Shaping an antibody Fv against UPF0235 protein GF368_00530

The site on UPF0235 protein GF368_00530 mixes lysine and arginine side chains with amides and aliphatic groups. A binder must cover the nonpolar surface while compensating the polar groups for the water they lose. All structures here are predicted, and every change in binding comes from a computational assessment of those interfaces, not from measurement.

Target sequence: MSEIKPLQNGIMVTIKVKPNSPKFKIEREKNRIIVNCQSPPEDNQANKEIIKELENLTRRKVKIVRGLTSKKKSIIIHNITEKEFEELIS

Starting antibody Fv: VH: QVQLVQSGAEVKKPGASVKVSCKASGYTDTDYLMNWVRQAPGQGLEWMGDILRADPETQYDKKFQGRVTMTRDTSISTAYMELSRLRSDDTAVYYCARQPPGSVLDASLDVWGQGTTVTVSS VL: DIQMTQSPSFLSASVGDRVTITCRASQGRSYFLAWYQQKPEKAPKRLIYARSSLASGVPSRFSGSGSGTEFTLTISSLQPEDFATYYCQQHGDDLITFGQGTKLEIK

Co-folded model of the target and the binder:
Amino acid sequence: MSEIKPLQNGIMVTIKVKPNSPKFKIEREKNRIIVNCQSPPEDNQANKEIIKELENLTRRKVKIVRGLTSKKKSIIIHNITEKEFEELIS
Amino acid sequence: QVQLVQSGAEVKKPGASVKVSCKASGYTDTDYLMNWVRQAPGQGLEWMGDILRADPETQYDKKFQGRVTMTRDTSISTAYMELSRLRSDDTAVYYCARQPPGSVLDASLDVWGQGTTVTVSS
Amino acid sequence: DIQMTQSPSFLSASVGDRVTITCRASQGRSYFLAWYQQKPEKAPKRLIYARSSLASGVPSRFSGSGSGTEFTLTISSLQPEDFATYYCQQHGDDLITFGQGTKLEIK
Repeated sequence: MSEIKPLQNGIMVTIKVKPNSPKFKIEREKNRIIVNCQSPPEDNQANKEIIKELENLTRRKVKIVRGLTSKKKSIIIHNITEKEFEELIS
Repeated sequence: QVQLVQSGAEVKKPGASVKVSCKASGYTDTDYLMNWVRQAPGQGLEWMGDILRADPETQYDKKFQGRVTMTRDTSISTAYMELSRLRSDDTAVYYCARQPPGSVLDASLDVWGQGTTVTVSS
Repeated sequence: DIQMTQSPSFLSASVGDRVTITCRASQGRSYFLAWYQQKPEKAPKRLIYARSSLASGVPSRFSGSGSGTEFTLTISSLQPEDFATYYCQQHGDDLITFGQGTKLEIK
């Protein structure tokens, strides 16, 4: 899957964010990873929700490295493998 | 203590290239962006681009697209900025600056190198 | 392309004055605004990040505020070491844009 790239000590994940959703949810749509956020996009609200929810899911450090103001984001999740992450979101 | 130490001043002729280095110490995290910012004499700050340490993915300001290349060598904790086809208006102080890891949501430049003066003259 | 316009470009003030510098984005919503101080022949130093958070080691007389497209840096009581050039910086669409600078000089 091209949306998840292994790194030396973690993974980099490309996601598309849908803000203002009724519930937080991670979906697969073809070759995309869609993150539905309850928060609006303004004032970092969606970004904070994404970090919180992904850290809760993975129990790893999560950082947004690109796309802070974009619906398309690049995220690093530390100390986890591609396979482990795929299992958590299946 | 986090430090960014840059290579020394350069004098170049028009048409040449310059490659500035920026050695980082005091942190090991790979999710930092290293940014390059320049300042012409008497002028303001001008962002040139960035490179992610974990993956050599770059972003360049469109003004420099095609003339700038940013690279890094993680084994020696060093980032590089190379500017080609130099013109006299590329005379400036060139800074590297770090975007902090634990505050991915602040998008600011917390540590700066001391600057490298590049002079382009005929 | 987003432009950041600082106002004023030049400010003359006395020690003890309260000064305010304004930064305005030409478009969009600027969530990630920072302020930097630069003295002659020195690298910039971060003062404020995330619009209003004070950077470590920065005196509390500096404060940042604002939202949307308009942001301010305030120095509540100007000190001799505060005479410098000040820059705002925003981050949007993975691009960093600086304001043109405000030179603060002694009156």

Numbering is sequential along each chain and follows no antibody scheme. At the start, heavy-chain carboxylates paired with target Lys5, Lys63 and Arg66, while the light chain met the target loops around Asp43 and Leu68.

The first variant carried heavy-chain Pro101→Leu/Ser103→Asp in CDR-H3. The proline had grazed target Lys63, and the serine had no stable partner. The pair was computed to be favorable and became the running best. Leu101 rested against target Val65, while Asp103 only brushed target Lys61. The new aliphatic contact probably helped, although neither replacement was tested alone.

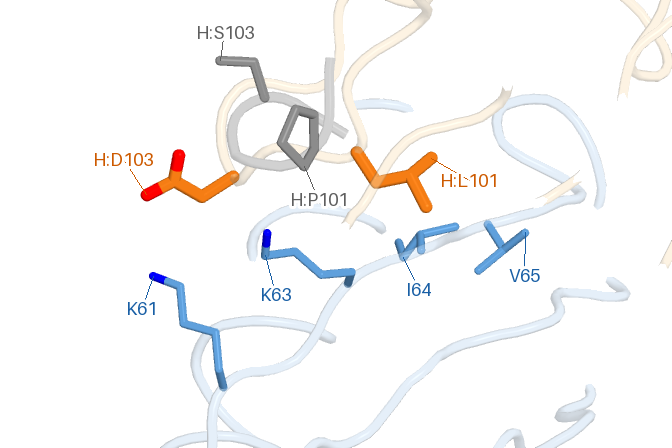
Heavy-chain Pro101→Leu/Ser103→Asp near target Lys61, Lys63 and Val65, with old side chains gray, new ones orange and target residues blue. These views use one predicted model apiece and draw its polar contacts as dashes; a bond that most other predictions lack is treated as absent in the text.

Next came heavy-chain Leu52→Phe/Gly102→Tyr with light-chain Phe32→Tyr. On the target, the leucine had covered Val65, the glycine had skimmed Lys63, and the phenylalanine had lain against Leu68 and Thr69. This variant ranked lower. Heavy-chain Phe52 added target Met12 and Ile76, and light-chain Tyr32 hydrogen-bonded to target Asn47, but heavy-chain Tyr102 hardly engaged. Bulk without a good fit may have outweighed the gains.

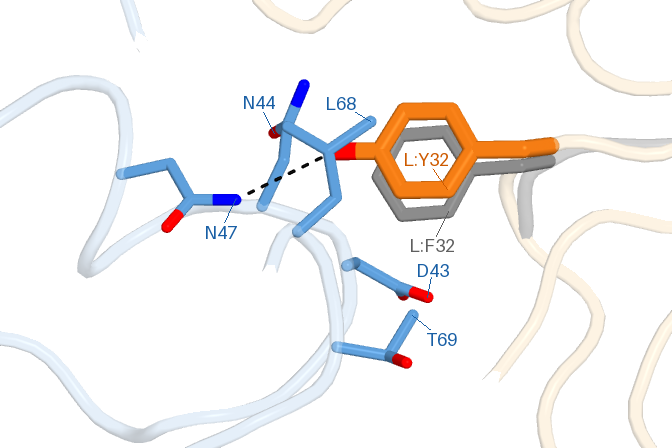
Light-chain Phe32→Tyr beside target Asn47, Leu68 and Thr69.

Light-chain Phe32→Thr/His91→Leu/Gly92→Leu altered that same phenylalanine, a histidine against target Leu68, and a glycine at the edge of target Thr69. The ranking was essentially unchanged, so the running best stayed. All three new side chains made only glancing contact, suggesting that close packing on this loop was not decisive here.

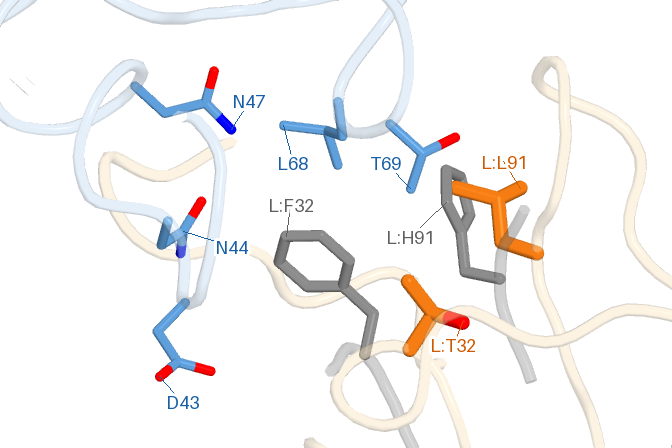
Light-chain Phe32→Thr/His91→Leu near target Leu68 and Thr69.

Heavy-chain Leu33→His/Asp50→Gln replaced a leucine lightly touching target Val65 and Arg66 and an aspartate salt-bridged to that arginine. The result was computed to be strongly unfavorable. No reliable pose emerged, so new contacts could not be assigned. Loss of the charge pair was one plausible cause, and disturbance of the leucine's surroundings another.

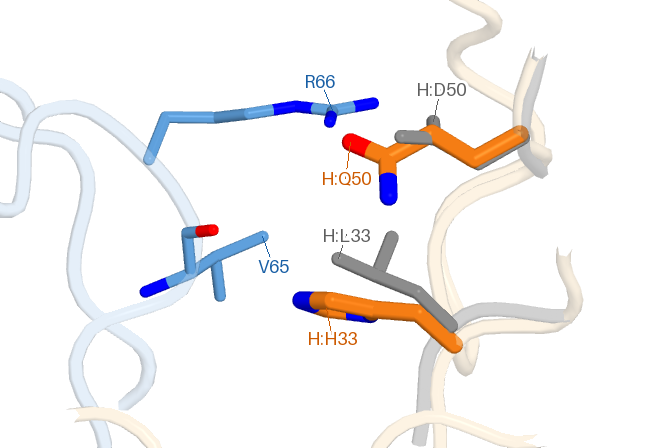
Heavy-chain Leu33→His/Asp50→Gln, superimposed on the earlier design's pose, with target Val65 and Arg66.

Heavy-chain Asp31→Glu/Ala107→Val was combined with light-chain Asp94→Glu. Heavy-chain Asp31 had salt-bridged target Lys63 and hydrogen-bonded to target His78, the alanine had grazed target Leu68, and the light-chain aspartate had bonded to the backbone of target Gly67. The combination ranked lower. The latter two contacts survived, but heavy-chain Glu31 lost both polar links. An extra methylene preserves charge, yet here it probably misplaced the carboxylate.

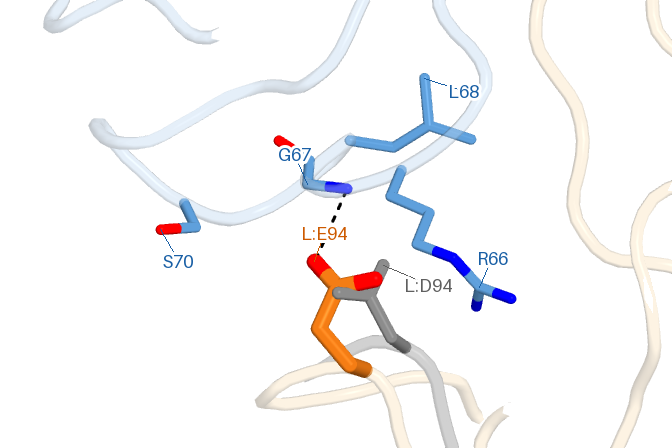
Light-chain Asp94→Glu beside target Arg66, Gly67 and Leu68.

Heavy-chain Asp50→Tyr and light-chain Gly92→Leu changed the salt-bridge partner of target Arg66 and the glycine near target Thr69. Together they were computed to be unfavorable. The tyrosine hydrogen-bonded to the arginine, and the leucine settled against the threonine. A neutral hydrogen bond was apparently a poor substitute for a charge pair.

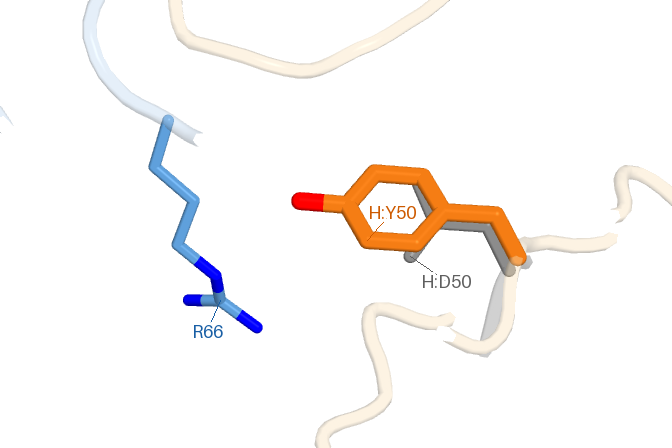
Heavy-chain Asp50→Tyr with target Arg66.

In heavy-chain Asp31→Glu/Leu101→Asp, the outgoing aspartate had held target Lys63 and His78, and the leucine had covered target Val65. The variant ranked lower than the running best. Glu31 kept the bond to the histidine but again lacked the salt bridge, while Asp101 left the valine and merely skirted target Lys61 and Lys63. Placing an acid near lysines seemingly did not repay the lost contacts.

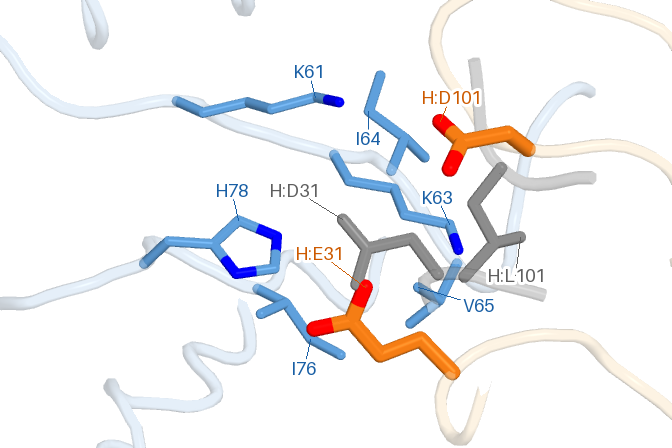
Heavy-chain Asp31→Glu/Leu101→Asp near target Lys61, Lys63, Val65 and His78.

Heavy-chain Asp29→Trp/Thr58→Ile involved residues in faint contact with target Lys63 and Arg66, respectively. It ranked far lower. Neither new side chain found a firm partner, and heavy-chain Asp31 and Asp55 lost their polar links to target His78 and Lys5. These peripheral positions may have helped to hold the binding loops in place.

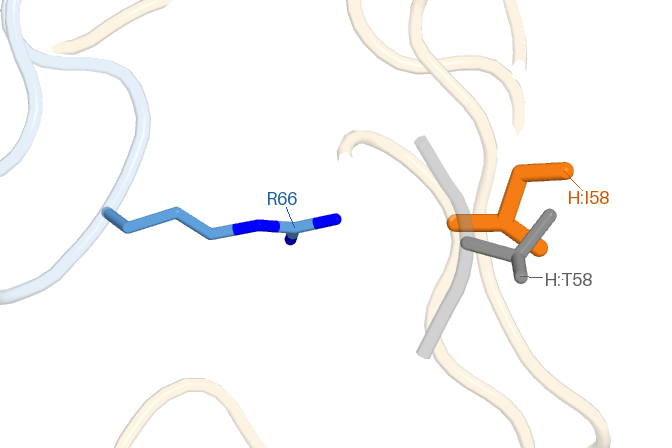
Heavy-chain Thr58→Ile with target Arg66.

Another variant joined heavy-chain Ala54→Arg to light-chain Gly92→Met/Asp93→Glu. The alanine had brushed target Leu7 and Ile76, while the glycine bordered target Thr69 and the aspartate bonded to it through the backbone. The computed effect was neutral, and the replacements were not kept. The arginine hydrogen-bonded to target His78 and the backbone of target Gln8 and Asn9, the methionine met Thr69, and the glutamate retained the backbone bond. The cost of dehydrating and ordering long side chains may have cancelled the gains.

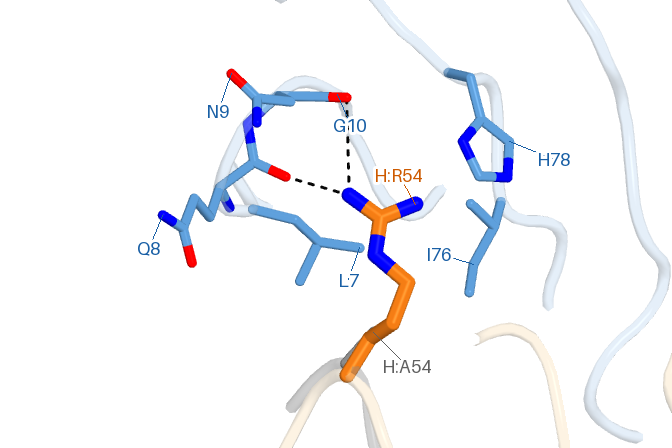
Heavy-chain Ala54→Arg near target Gln8, Asn9, Ile76 and His78.

Heavy-chain Leu101→Pro/Gly102→Ala came with light-chain Phe32→Tyr. On the target, the old residues had respectively covered Val65, grazed Lys63, and covered Leu68 and Thr69. This set was computed to be unfavorable. The alanine made a backbone-to-backbone hydrogen bond with target Ile64, and the tyrosine again reached target Asn47. However, the proline lay against target Lys63 instead of Val65, and heavy-chain Asp31 lost its salt bridge, losses that probably dominated.

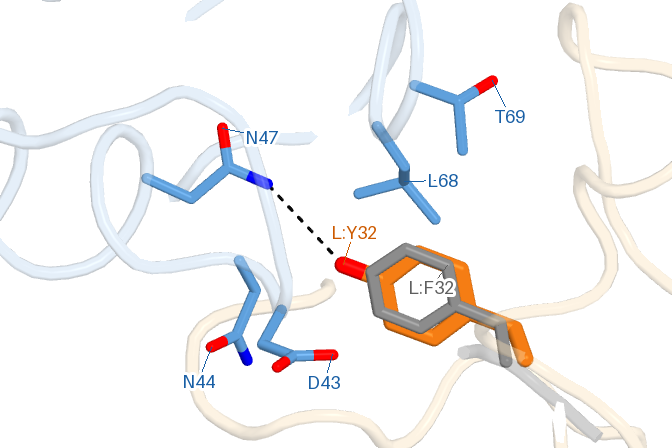
Light-chain Phe32→Tyr with target Asn44, Asn47, Leu68 and Thr69.

Heavy-chain Leu105→Ile and light-chain Phe32→Thr replaced a leucine lying against target Asn47, Ile51 and Leu68, and the ring over target Leu68 and Thr69. The variant ranked about level, leaving the running best in place. The isoleucine contacted target Asn44 and Leu68, with a backbone hydrogen bond to the former, while the threonine had no lasting contact. Again the ring appeared dispensable.

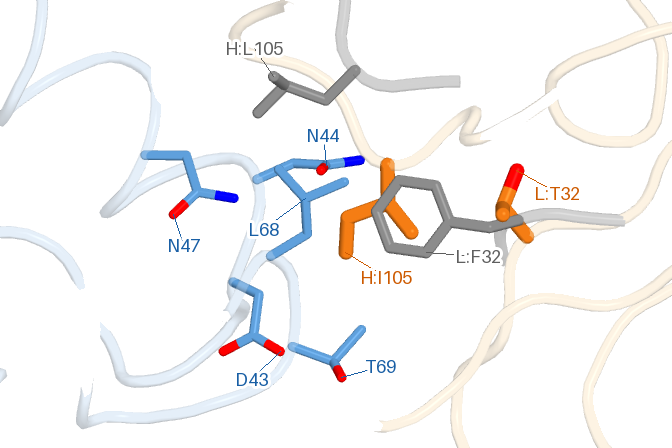
Heavy-chain Leu105→Ile and light-chain Phe32→Thr near target Asn44, Asn47 and Leu68, with the old binder superimposed on the new pose.

Heavy-chain Asp55→Asn/Gly102→Tyr/Val104→Gly changed an aspartate that paired with target Lys5 and touched target Leu7, the glycine near target Lys63, and a valine with no steady partner. It ranked higher and became the running best. Tyr102 now nestled among target Asn44, Asn47, Ile51, Ile64 and Leu68, hydrogen-bonding to Asn44 and pairing backbones with Ile64. Heavy-chain Glu57 took over the salt bridge to target Lys5. Since the same tyrosine had earlier hardly engaged, the flexible glycine at 104 may have let the loop seat it, though no variant isolated that effect.

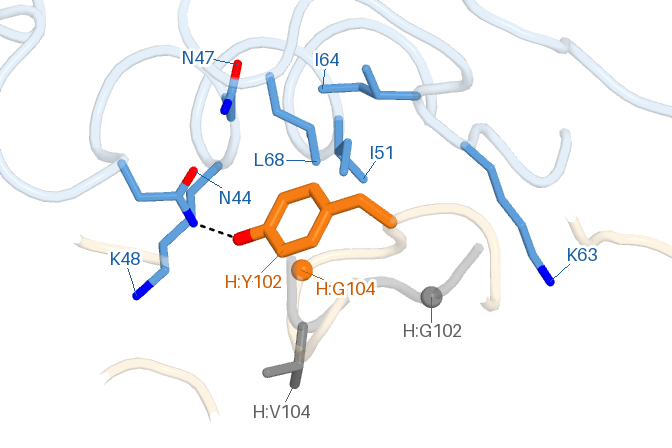
Heavy-chain Gly102→Tyr/Val104→Gly near target Asn44, Asn47, Ile51, Ile64 and Leu68.

Heavy-chain Leu33→Tyr with light-chain Arg51→Ala replaced the leucine bordering target Val65 and Arg66 and an arginine salt-bridged to target Asp43. The pair was computed to be highly unfavorable. The tyrosine pressed against both neighbors and hydrogen-bonded to the valine's backbone, while the alanine lost touch with the target. Either crowding by the ring or the missing salt bridge could have been responsible.

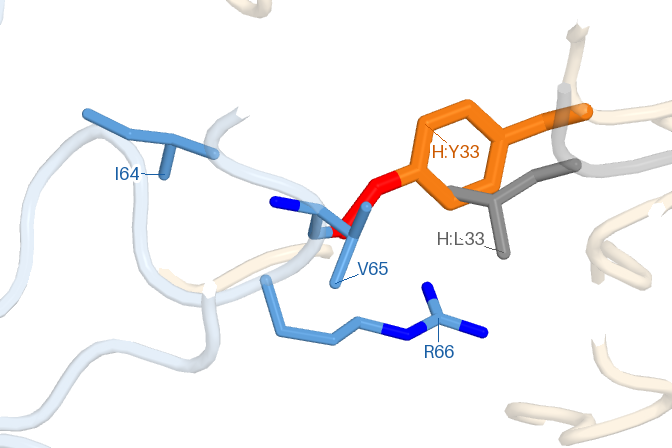
Heavy-chain Leu33→Tyr beside target Ile64, Val65 and Arg66.

Heavy-chain Asp31→Thr and light-chain Phe32→Tyr revisited the partner of target Lys63 and His78 and the ring now touching target Asn44, Leu68 and Thr69. The variant ranked lower. The threonine kept hydrogen bonds to both partners but could form no salt bridge. The new tyrosine bonded to target Asn44 and Asn47, while heavy-chain Tyr102 lost its bond to the first and its packing on the second. Both lost charge and competition between the tyrosines may have contributed.

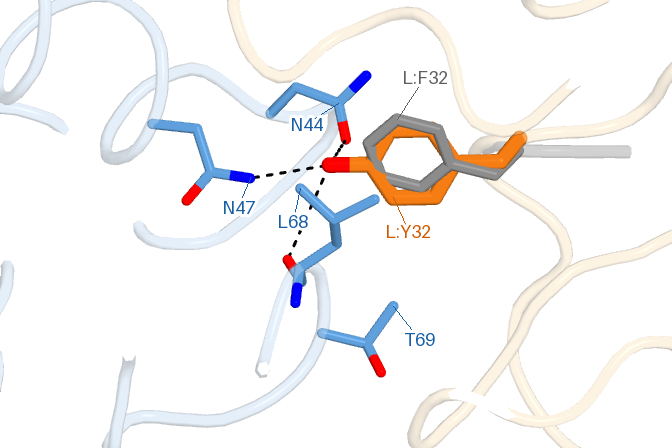
Light-chain Phe32→Tyr near target Asn44, Asn47, Leu68 and Thr69.

Light-chain Arg29→Val/Arg51→Ala removed one arginine that grazed target Glu42 and another that paired with target Asp43. This was computed to be favorable, and both replacements were carried forward. The valine only skimmed target Thr69, and the alanine made no stable contact. Elsewhere, heavy-chain Glu57 gained a salt bridge to target Arg66, and the backbone bond to target Thr69 passed from light-chain Asp93 to Gly92. The local contacts did not explain the gain, which may have been indirect. The result also pointed to heavy-chain Tyr33 as the likelier cause of the earlier steep drop.

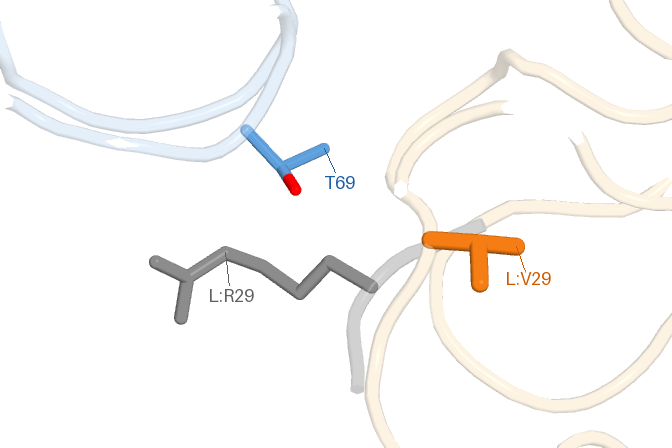
Light-chain Arg29→Val near target Thr69, with the old binder superimposed on the new pose.

That variant was the overall best, and its predicted binding ranked far higher than that of the start. It carried heavy-chain Asp55→Asn/Pro101→Leu/Gly102→Tyr/Ser103→Asp/Val104→Gly and light-chain Arg29→Val/Arg51→Ala, and its interface was modelled with confidence.

Final sequence: VH: QVQLVQSGAEVKKPGASVKVSCKASGYTDTDYLMNWVRQAPGQGLEWMGDILRANPETQYDKKFQGRVTMTRDTSISTAYMELSRLRSDDTAVYYCARQPLYDGLDASLDVWGQGTTVTVSS VL: DIQMTQSPSFLSASVGDRVTITCRASQGVSYFLAWYQQKPEKAPKRLIYAASSLASGVPSRFSGSGSGTEFTLTISSLQPEDFATYYCQQHGDDLITFGQGTKLEIK

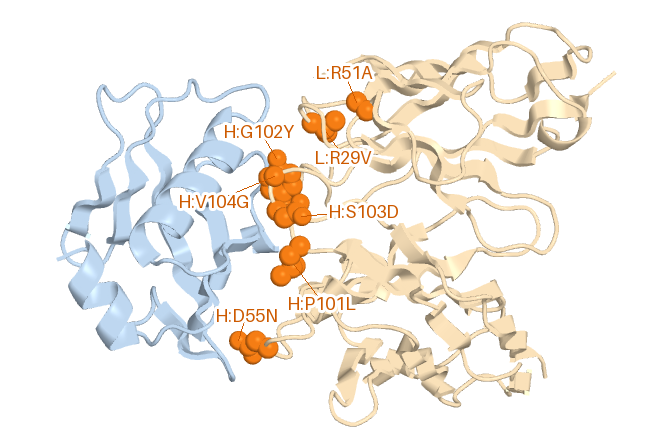
The whole final complex, with the target pale blue, the binder pale orange and side chains that differ from the start as orange spheres.

The predictions favored a binder centered on the target stretch from Lys63 to Thr69. On the heavy chain, this meant short carboxylates at 31 and 50 for target Lys63 and Arg66, and leucines at 52 and 101 for target Val65. It also meant a tyrosine at heavy-chain 102, accompanied by glycine at 104, fitting between target Asn44, Ile51, Ile64 and Leu68. The light chain supplied hydrogen bonds to target Gly67 and Thr69 and did not need a salt bridge to target Asp43.

The predictions disfavored variants that lengthened heavy-chain Asp31, neutralized it or Asp50, put a ring at heavy-chain 33, or placed bulky nonpolar groups at heavy-chain 29 and 58. Every variant with tyrosine at light-chain 32 also ranked lower. Because replacements always came in groups, these preferences remained inferences, but added contacts repeatedly failed to help when an existing charge pair to target Lys63 or Arg66 was lost.